Q: What surface does this 77-residue minibinder cover on its target, a DUF177 domain-containing protein from Clostridia?

The target is: MYIDVKELNNNKNTNRAIDANIDSEDIFIGNSEVKTIDKICFSGSIRKLENIIYLEGVVTGKLSLLCSRCLERFQYLLNIEIKEKFTQVPSEEDEYITFLDRDKINLIDLLENNILMSLPIKKLCNEDCKGLCQQCGCNLNKKTCNCSIGNVDPRLEKLKELFLTD

The starting binder is: GKEEQERIAQWLIDNFIALFERNAREADSPKERLYAMERRLKYFLRALKLKGVKDTEDFIRRFLERMEAILEAIAAQ

The two are predicted to dock like this:
Amino acid sequence: MYIDVKELNNNKNTNRAIDANIDSEDIFIGNSEVKTIDKICFSGSIRKLENIIYLEGVVTGKLSLLCSRCLERFQYLLNIEIKEKFTQVPSEEDEYITFLDRDKINLIDLLENNILMSLPIKKLCNEDCKGLCQQCGCNLNKKTCNCSIGNVDPRLEKLKELFLTD
Amino acid sequence: GKEEQERIAQWLIDNFIALFERNAREADSPKERLYAMERRLKYFLRALKLKGVKDTEDFIRRFLERMEAILEAIAAQ
């Protein structure tokens, strides 16, 4: 999905509205940890001023993320503001201005990068998530386990089994 | 700490590299691949800054090496 910038005038008072719905199969957010649910929506505007193209708007949608503590999938509501700058004039490197070699902006690529940048470092299904037991891997949000009794070196756990006679 | 920053940076590397690989395979010319590399590097640098990662030289070097490896793999096909 592309936004045509060929006809943008260098005019301070002209904004062109951009509204797009991106199907889940058309957008990829990095690796398999992040999946889209239904559609990603962008609503914003584009304008050109003094050879800088400004694209601004809001991205909304639903993502399926893996919880960093319990590894269960949970729904994450996406709502981020995008402010991007582009230029078609070769110039000095600036990390916040993207050079366009064509008269179009790849909207899907732009959304993928902005969504990826926006994701939280720790992805928690619940702020009170208890996570997994470090010894047996059970989900402590769903049940309790007896592994707290085993404050013994794991190597000694196997030795105990060897000394127990049946 | 350093372990946390390494984990964040590696996660960013893996995910932005996945995006780059798709764009590089779709590019029509070496010039388009160069611009794809530049865009991905810019977003990666912005992400490192946004997540508060410091002492980034090694992470940037690793990122560039991953992009180069992808381009070599594409050229070999």

A: Two binder helices cover a target helix running from acidic Asp109 to hydrophobic Leu116 and Met117, along with Glu84 on a strand and loops around Phe28, Phe99 and Ile121. Every structure and outcome here is computed, with nothing measured at the bench.

Q: In the binder's second helix, Arg46 forms a salt bridge with target Glu84 and touches Tyr96 and Met117, while Leu50 also rests on Met117. How does Arg46Ala/Leu50Ala rate?

A: Very harmful, by prediction. The variant has no reliable placement on the target. Alanine probably cannot replace the charge pairing and hydrophobic cover, though the two losses are not separated.

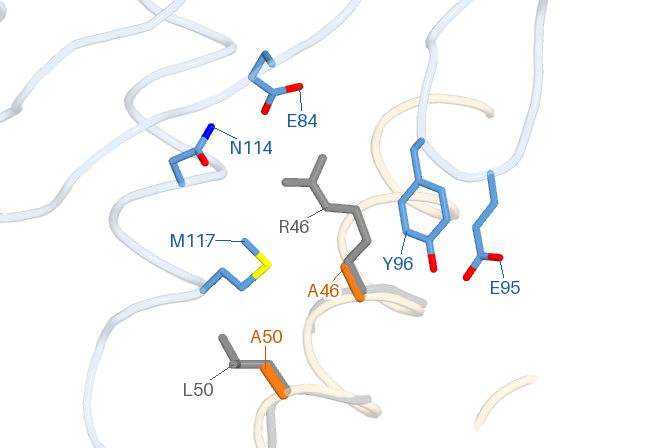
Arg46Ala/Leu50Ala near target Glu84, Tyr96 and Met117, with old side chains gray, new ones orange and target residues blue. Here and below, any dashes link polar atoms that lie close in one sampled model; some don't hold up in repeat predictions, and the text doesn't count them.

Q: In the first helix, Trp11 hydrogen-bonds to target Glu33 and meets Leu116, Leu119 and Lys123. Binder Leu19 touches target Phe28 and Glu112. Does Trp11Asn/Leu19Tyr help or hurt?

A: It hurts predicted binding badly, leaving the complex uncertain. Asparagine may offer too little nonpolar surface, or tyrosine may crowd its site.

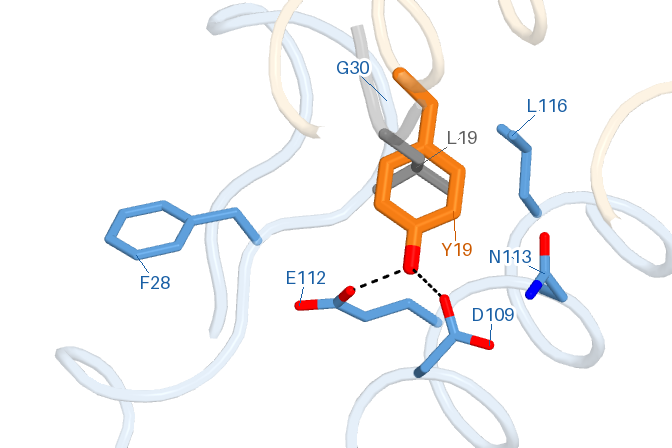
Leu19Tyr beside target Phe28, Glu112 and Leu116.

Q: Lys51, in the second helix, hydrogen-bonds to the target backbone at Met117 and Leu119 and lies against Ile121. What is the net effect of Lys51Phe?

A: A net loss in modelled binding. Phenylalanine touches Met117 and Ile121, but its ring cannot donate those hydrogen bonds, which likely explains the drop.

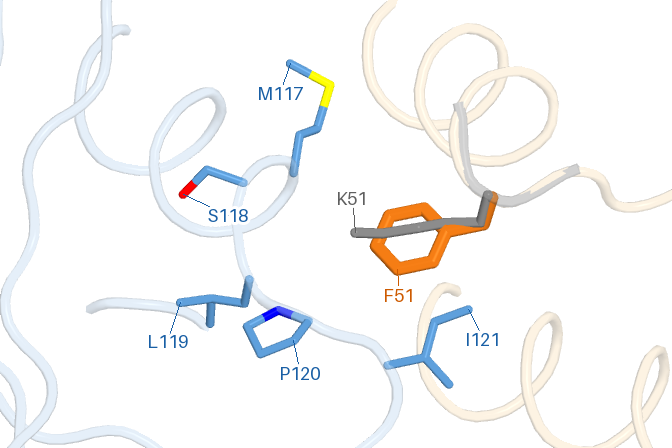
Lys51Phe beside target Met117, Leu119 and Ile121.

Q: Would Trp11Phe/Lys51Arg, changing the ring on target Leu116 and that same backbone-binding lysine, be preferred over the parent, the best design so far?

A: No, the parent is predicted to bind better. Arg51 keeps lysine's contacts, while Phe11 reaches only target Ile121 and Lys123. The smaller ring is the likelier cause, though this round does not isolate it.

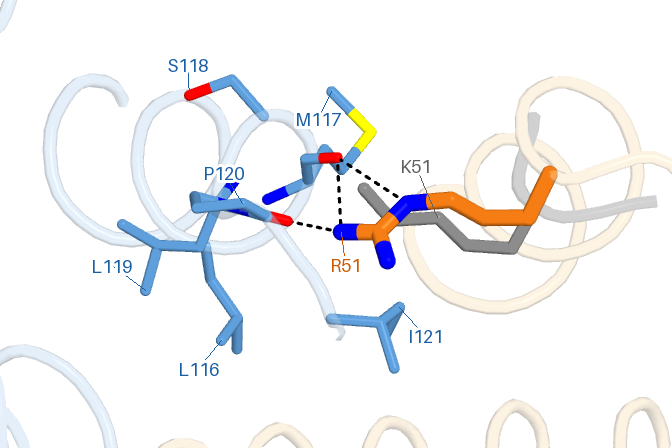
Lys51Arg near target Met117, Leu119 and Ile121.

Q: Lys42, in the second helix, hydrogen-bonds to the target backbone at Asp94 and Ile97 and touches Glu95. Does Lys42Gly disrupt association?

A: No, predicted association is promoted, and this becomes the parent. Gly42 makes no lasting contact, binder Tyr35 shifts from target Phe99 and Asp101 to Arg102, and binder Arg39 leaves target Thr98. These contacts do not explain the gain.

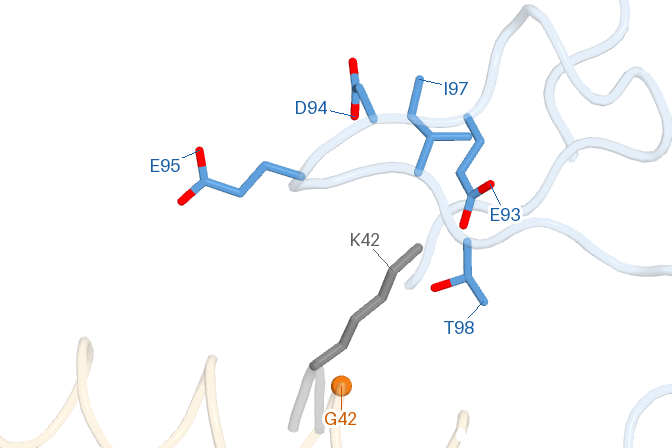
Lys42Gly beside target Asp94, Glu95 and Ile97.

Q: Leu19 now nestles among target Phe28, Gly30, Glu112, Asn113 and Leu116, and Ala47, in the second helix, meets target Met117. How does Leu19His/Ala47Gly rate?

A: Most likely very harmful, as no dependable complex is predicted. Polar histidine may suit the partly hydrophobic site poorly, and glycine may loosen the helix.

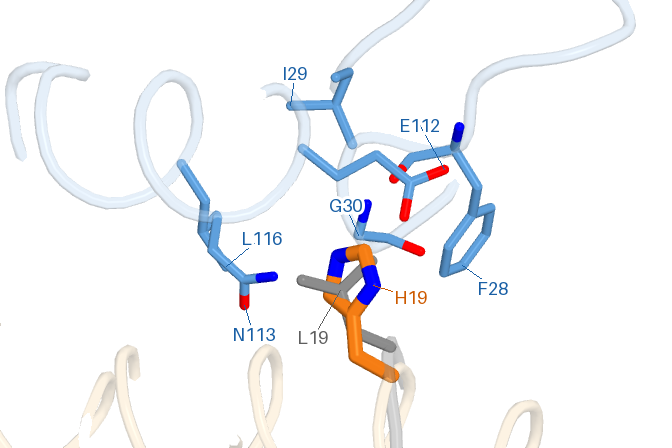
Leu19His among target Phe28, Glu112 and Leu116.

Q: In this parent, Trp11 lies against target Leu116, Leu119 and Ile121. Does Trp11Phe alone help or hurt?

A: It hurts, in the prediction. Phe11 retains only Ile121, suggesting that the larger indole is needed to span this hydrophobic patch.

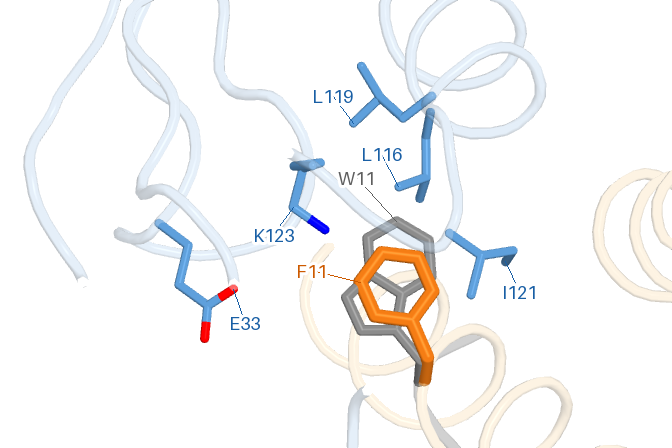
Trp11Phe near target Leu116, Leu119 and Ile121.

Q: In the first helix, Asn15 hydrogen-bonds to target Asn31 and touches Leu116, while its neighbour Phe16 covers target Asn113, Leu116 and Met117. What is the net effect of Asn15Leu/Phe16Leu?

A: A large net loss in computed binding, with no clear docking position. Leucine supplies neither an amide nor an aromatic face, and either absence could be responsible.

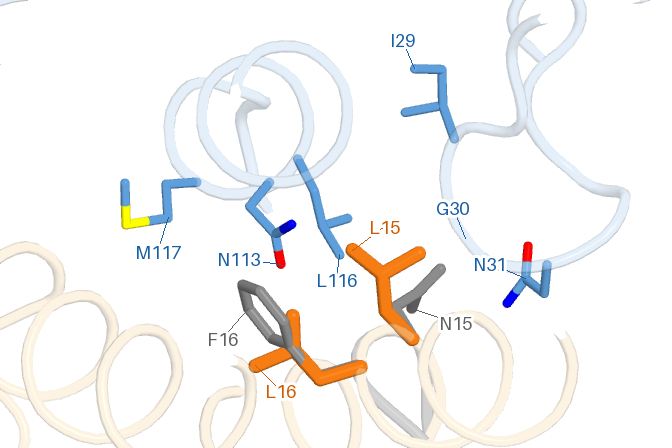
Asn15Leu/Phe16Leu laid onto the parent's pose, near target Asn31, Leu116 and Met117.

Q: Asn15Tyr/Leu19Asp replaces the binder's partners for target Asn31 and Phe28. Would it be preferred?

A: No, the parent is expected to bind far better. The variant cannot be placed with confidence. Burying aspartate near target Glu112 is probably costly, and tyrosine may not fit against the loop.

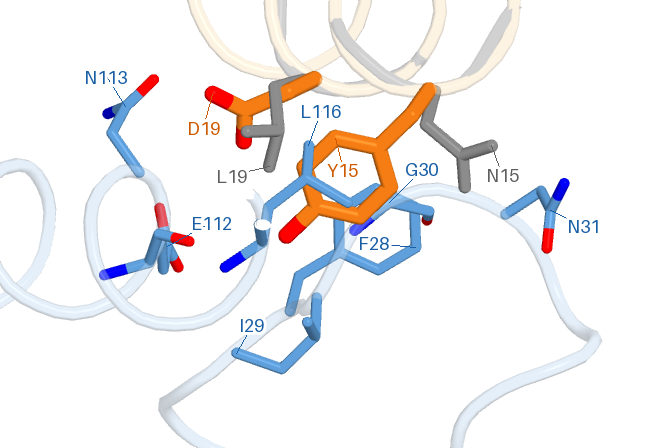
Asn15Tyr/Leu19Asp laid onto the parent's pose, near target Phe28, Asn31 and Glu112.

Q: Phe16 and Arg46 both touch target Met117, and the arginine still pairs with Glu84. Does Phe16Leu/Arg46Lys disrupt association?

A: Yes, predicted association is severely disrupted, and no trustworthy arrangement emerges. Lysine keeps the charge, so its shorter reach, the missing ring at 16, or both may be to blame.

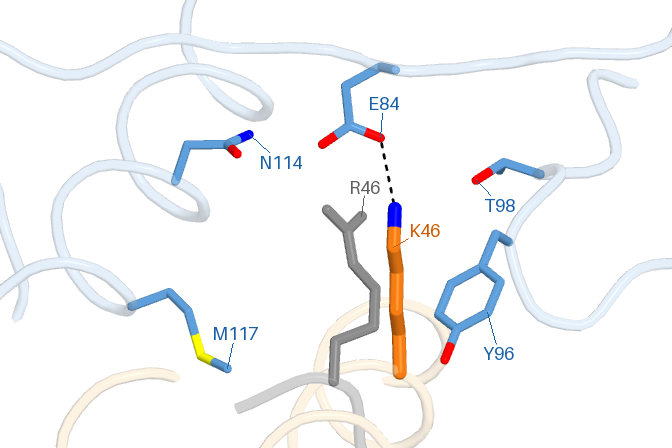
Arg46Lys near target Glu84 and Met117.

Q: How does Trp11Lys/Lys51Arg rate, altering the residues on target Leu116 and Leu119 and on the nearby backbone?

A: Very harmful, the prediction suggests. Arg51 again holds the backbone, but Lys11 touches only Ile121, and binder Asn15 and Arg40 each lose a hydrogen bond. A flexible, charged chain seems a poor substitute for the indole.

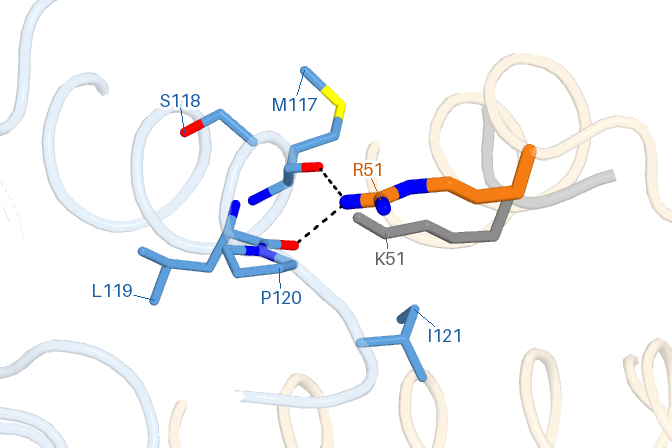
Lys51Arg alongside target Met117, Leu119 and Ile121.

Q: Tyr43, in the second helix, hydrogen-bonds to target Glu84 and leans on Asn113 and Met117. Does Tyr43His help or hurt?

A: It hurts modelled binding greatly, and the binder's position becomes uncertain. Histidine is probably too small and polar to fill this site.

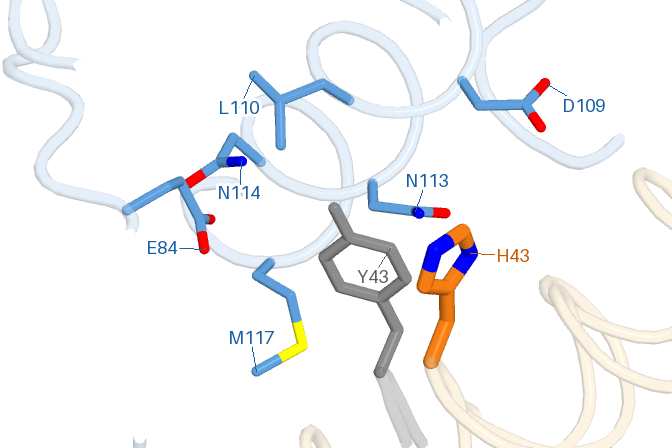
Tyr43His near target Glu84, Asn113 and Met117.

Q: What is the net effect of Tyr43Leu, at that same contact with Glu84, Asn113 and Met117?

A: A large predicted loss, again without a settled complex. Hydrophobicity alone seems insufficient, so the site may need a large, flat ring.

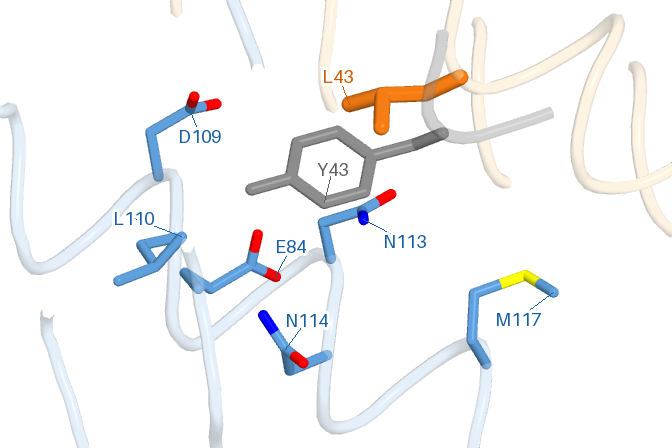
Tyr43Leu near target Glu84, Leu110 and Met117.

Q: Phe16 and Ala47 meet target Met117 from different helices. Would Phe16Gln/Ala47Tyr be preferred?

A: No, the parent binds far better in the prediction, and the variant finds no convincing fit. Glutamine may weaken the hydrophobic packing, while tyrosine may overfill alanine's space.

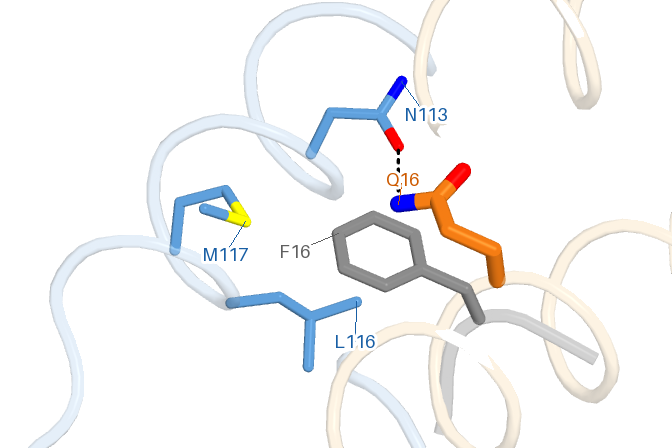
Phe16Gln beside target Asn113, Leu116 and Met117.

Q: Arg40, in the second helix, forms a salt bridge with target Asp109 and a hydrogen bond with Asn113, while Tyr43 bonds to Glu84. Does Arg40Gln/Tyr43Trp disrupt association?

A: No, computed association improves, and both mutations join the parent. Gln40 keeps the Asn113 bond, Trp43 spreads over target Leu110, Asn113, Asn114 and Met117, and binder Asn23 picks up Asp109. Broader packing plausibly outweighs the lost polar contacts, but neither mutation can be credited alone.

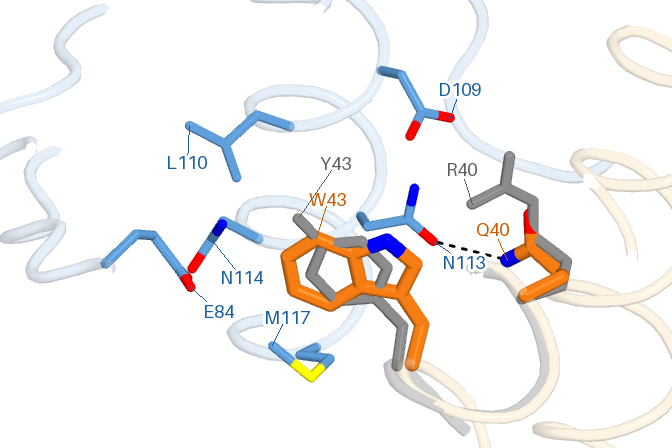
Arg40Gln/Tyr43Trp near target Asp109, Leu110, Asn113 and Met117.

Q: Phe16 now touches target Leu116 and Met117, and Tyr35, in the second helix, meets target Asp101 and Arg102. How does Phe16Leu/Tyr35Lys rate?

A: Very harmful, as modelled. Leu16 keeps only Leu116, and Lys35 pairs with Asp101 but sits close to positive Arg102. Lost packing, charge repulsion or both could account for it.

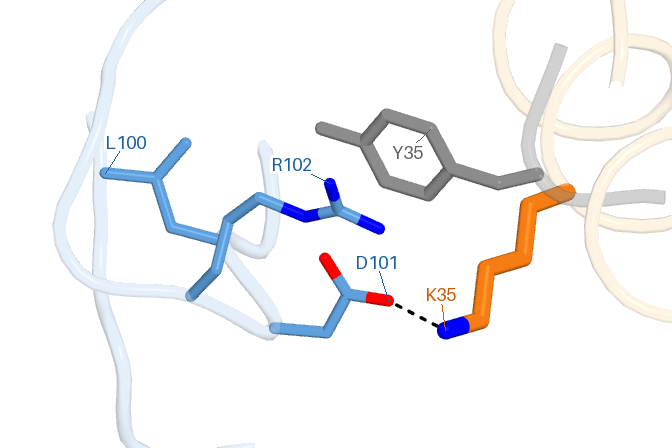
Tyr35Lys beside target Asp101 and Arg102.

Q: Arg22, in the first helix, lies on target Phe28 and forms a salt bridge with Glu112. Does Arg22Met help or hurt?

A: It hurts predicted binding sharply. Methionine keeps Phe28 but loses the salt bridge, and binder Ala18 leaves target Gly30. The positive charge probably matters here.

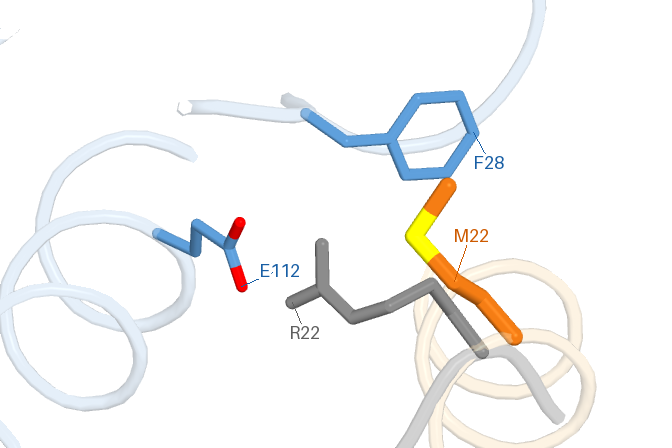
Arg22Met beside target Phe28 and Glu112.

Q: Asn23, in the first helix, hydrogen-bonds to target Asp109, and Glu32, in the second, pairs with target Arg102. What is the net effect of Asn23Lys/Glu32Gln?

A: A net gain in predicted binding, so both are kept. Lys23 forms a salt bridge with Asp109, while Gln32 only grazes Arg102. Binder Arg39 also pairs with target Glu93, and binder Tyr35 bonds to the target backbone at Phe99. The new pairings may outweigh the lost one, though each mutation's share is unknown.

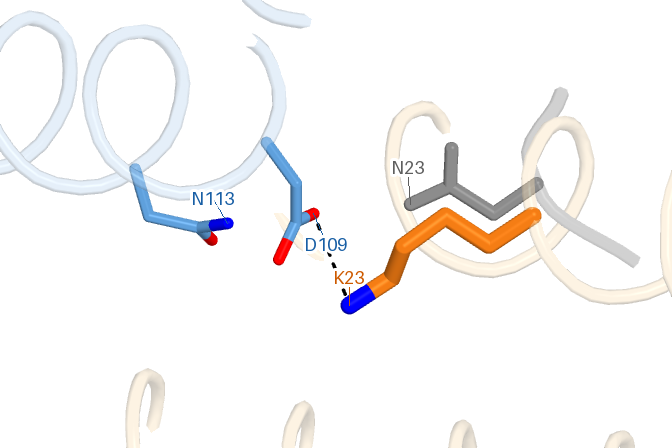
Asn23Lys near target Asp109 and Asn113.

Q: Which design comes out best overall?

A: The one carrying Asn23Lys/Glu32Gln/Arg40Gln/Lys42Gly/Tyr43Trp, which has a confidently modelled interface and is predicted to bind far better than the start.

Its sequence is: GKEEQERIAQWLIDNFIALFERKAREADSPKQRLYAMERQLGWFLRALKLKGVKDTEDFIRRFLERMEAILEAIAAQ

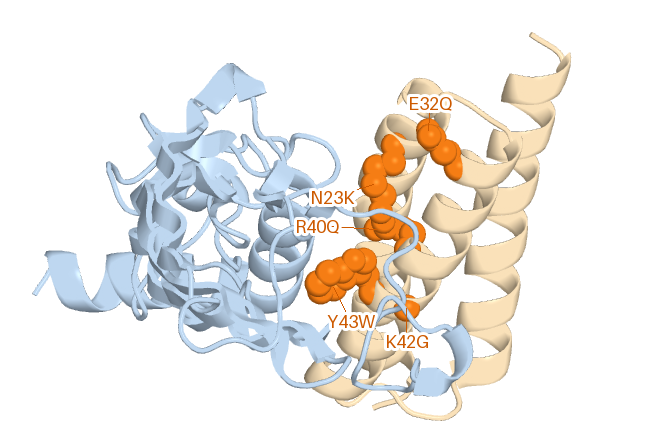
The final complex, with the target pale blue, the binder pale orange and side chains that differ from the start as orange spheres.

Q: What does this target want from a binder?

A: The predictions favor large aromatics against the target helix, with tryptophan at binder position 11 and tryptophan, alongside Gln40, at 43. They also favor keeping hydrophobic Phe16, Leu19 and Leu50, small Ala47 and the amide of Asn15, though that evidence comes from paired mutations.

Around this core, they favor positive side chains. Arg22 sits near target Glu112, although that salt bridge is absent from the final model, and Lys51 bonds to the target backbone. Paired changes likewise support Lys23 facing target Asp109 and Arg46 facing target Glu84. Position 42 needs no side chain.

They weigh against shrinking the rings at 11 and 43, making 22 or 51 nonpolar and, less certainly, putting polar residues at 16 or 19.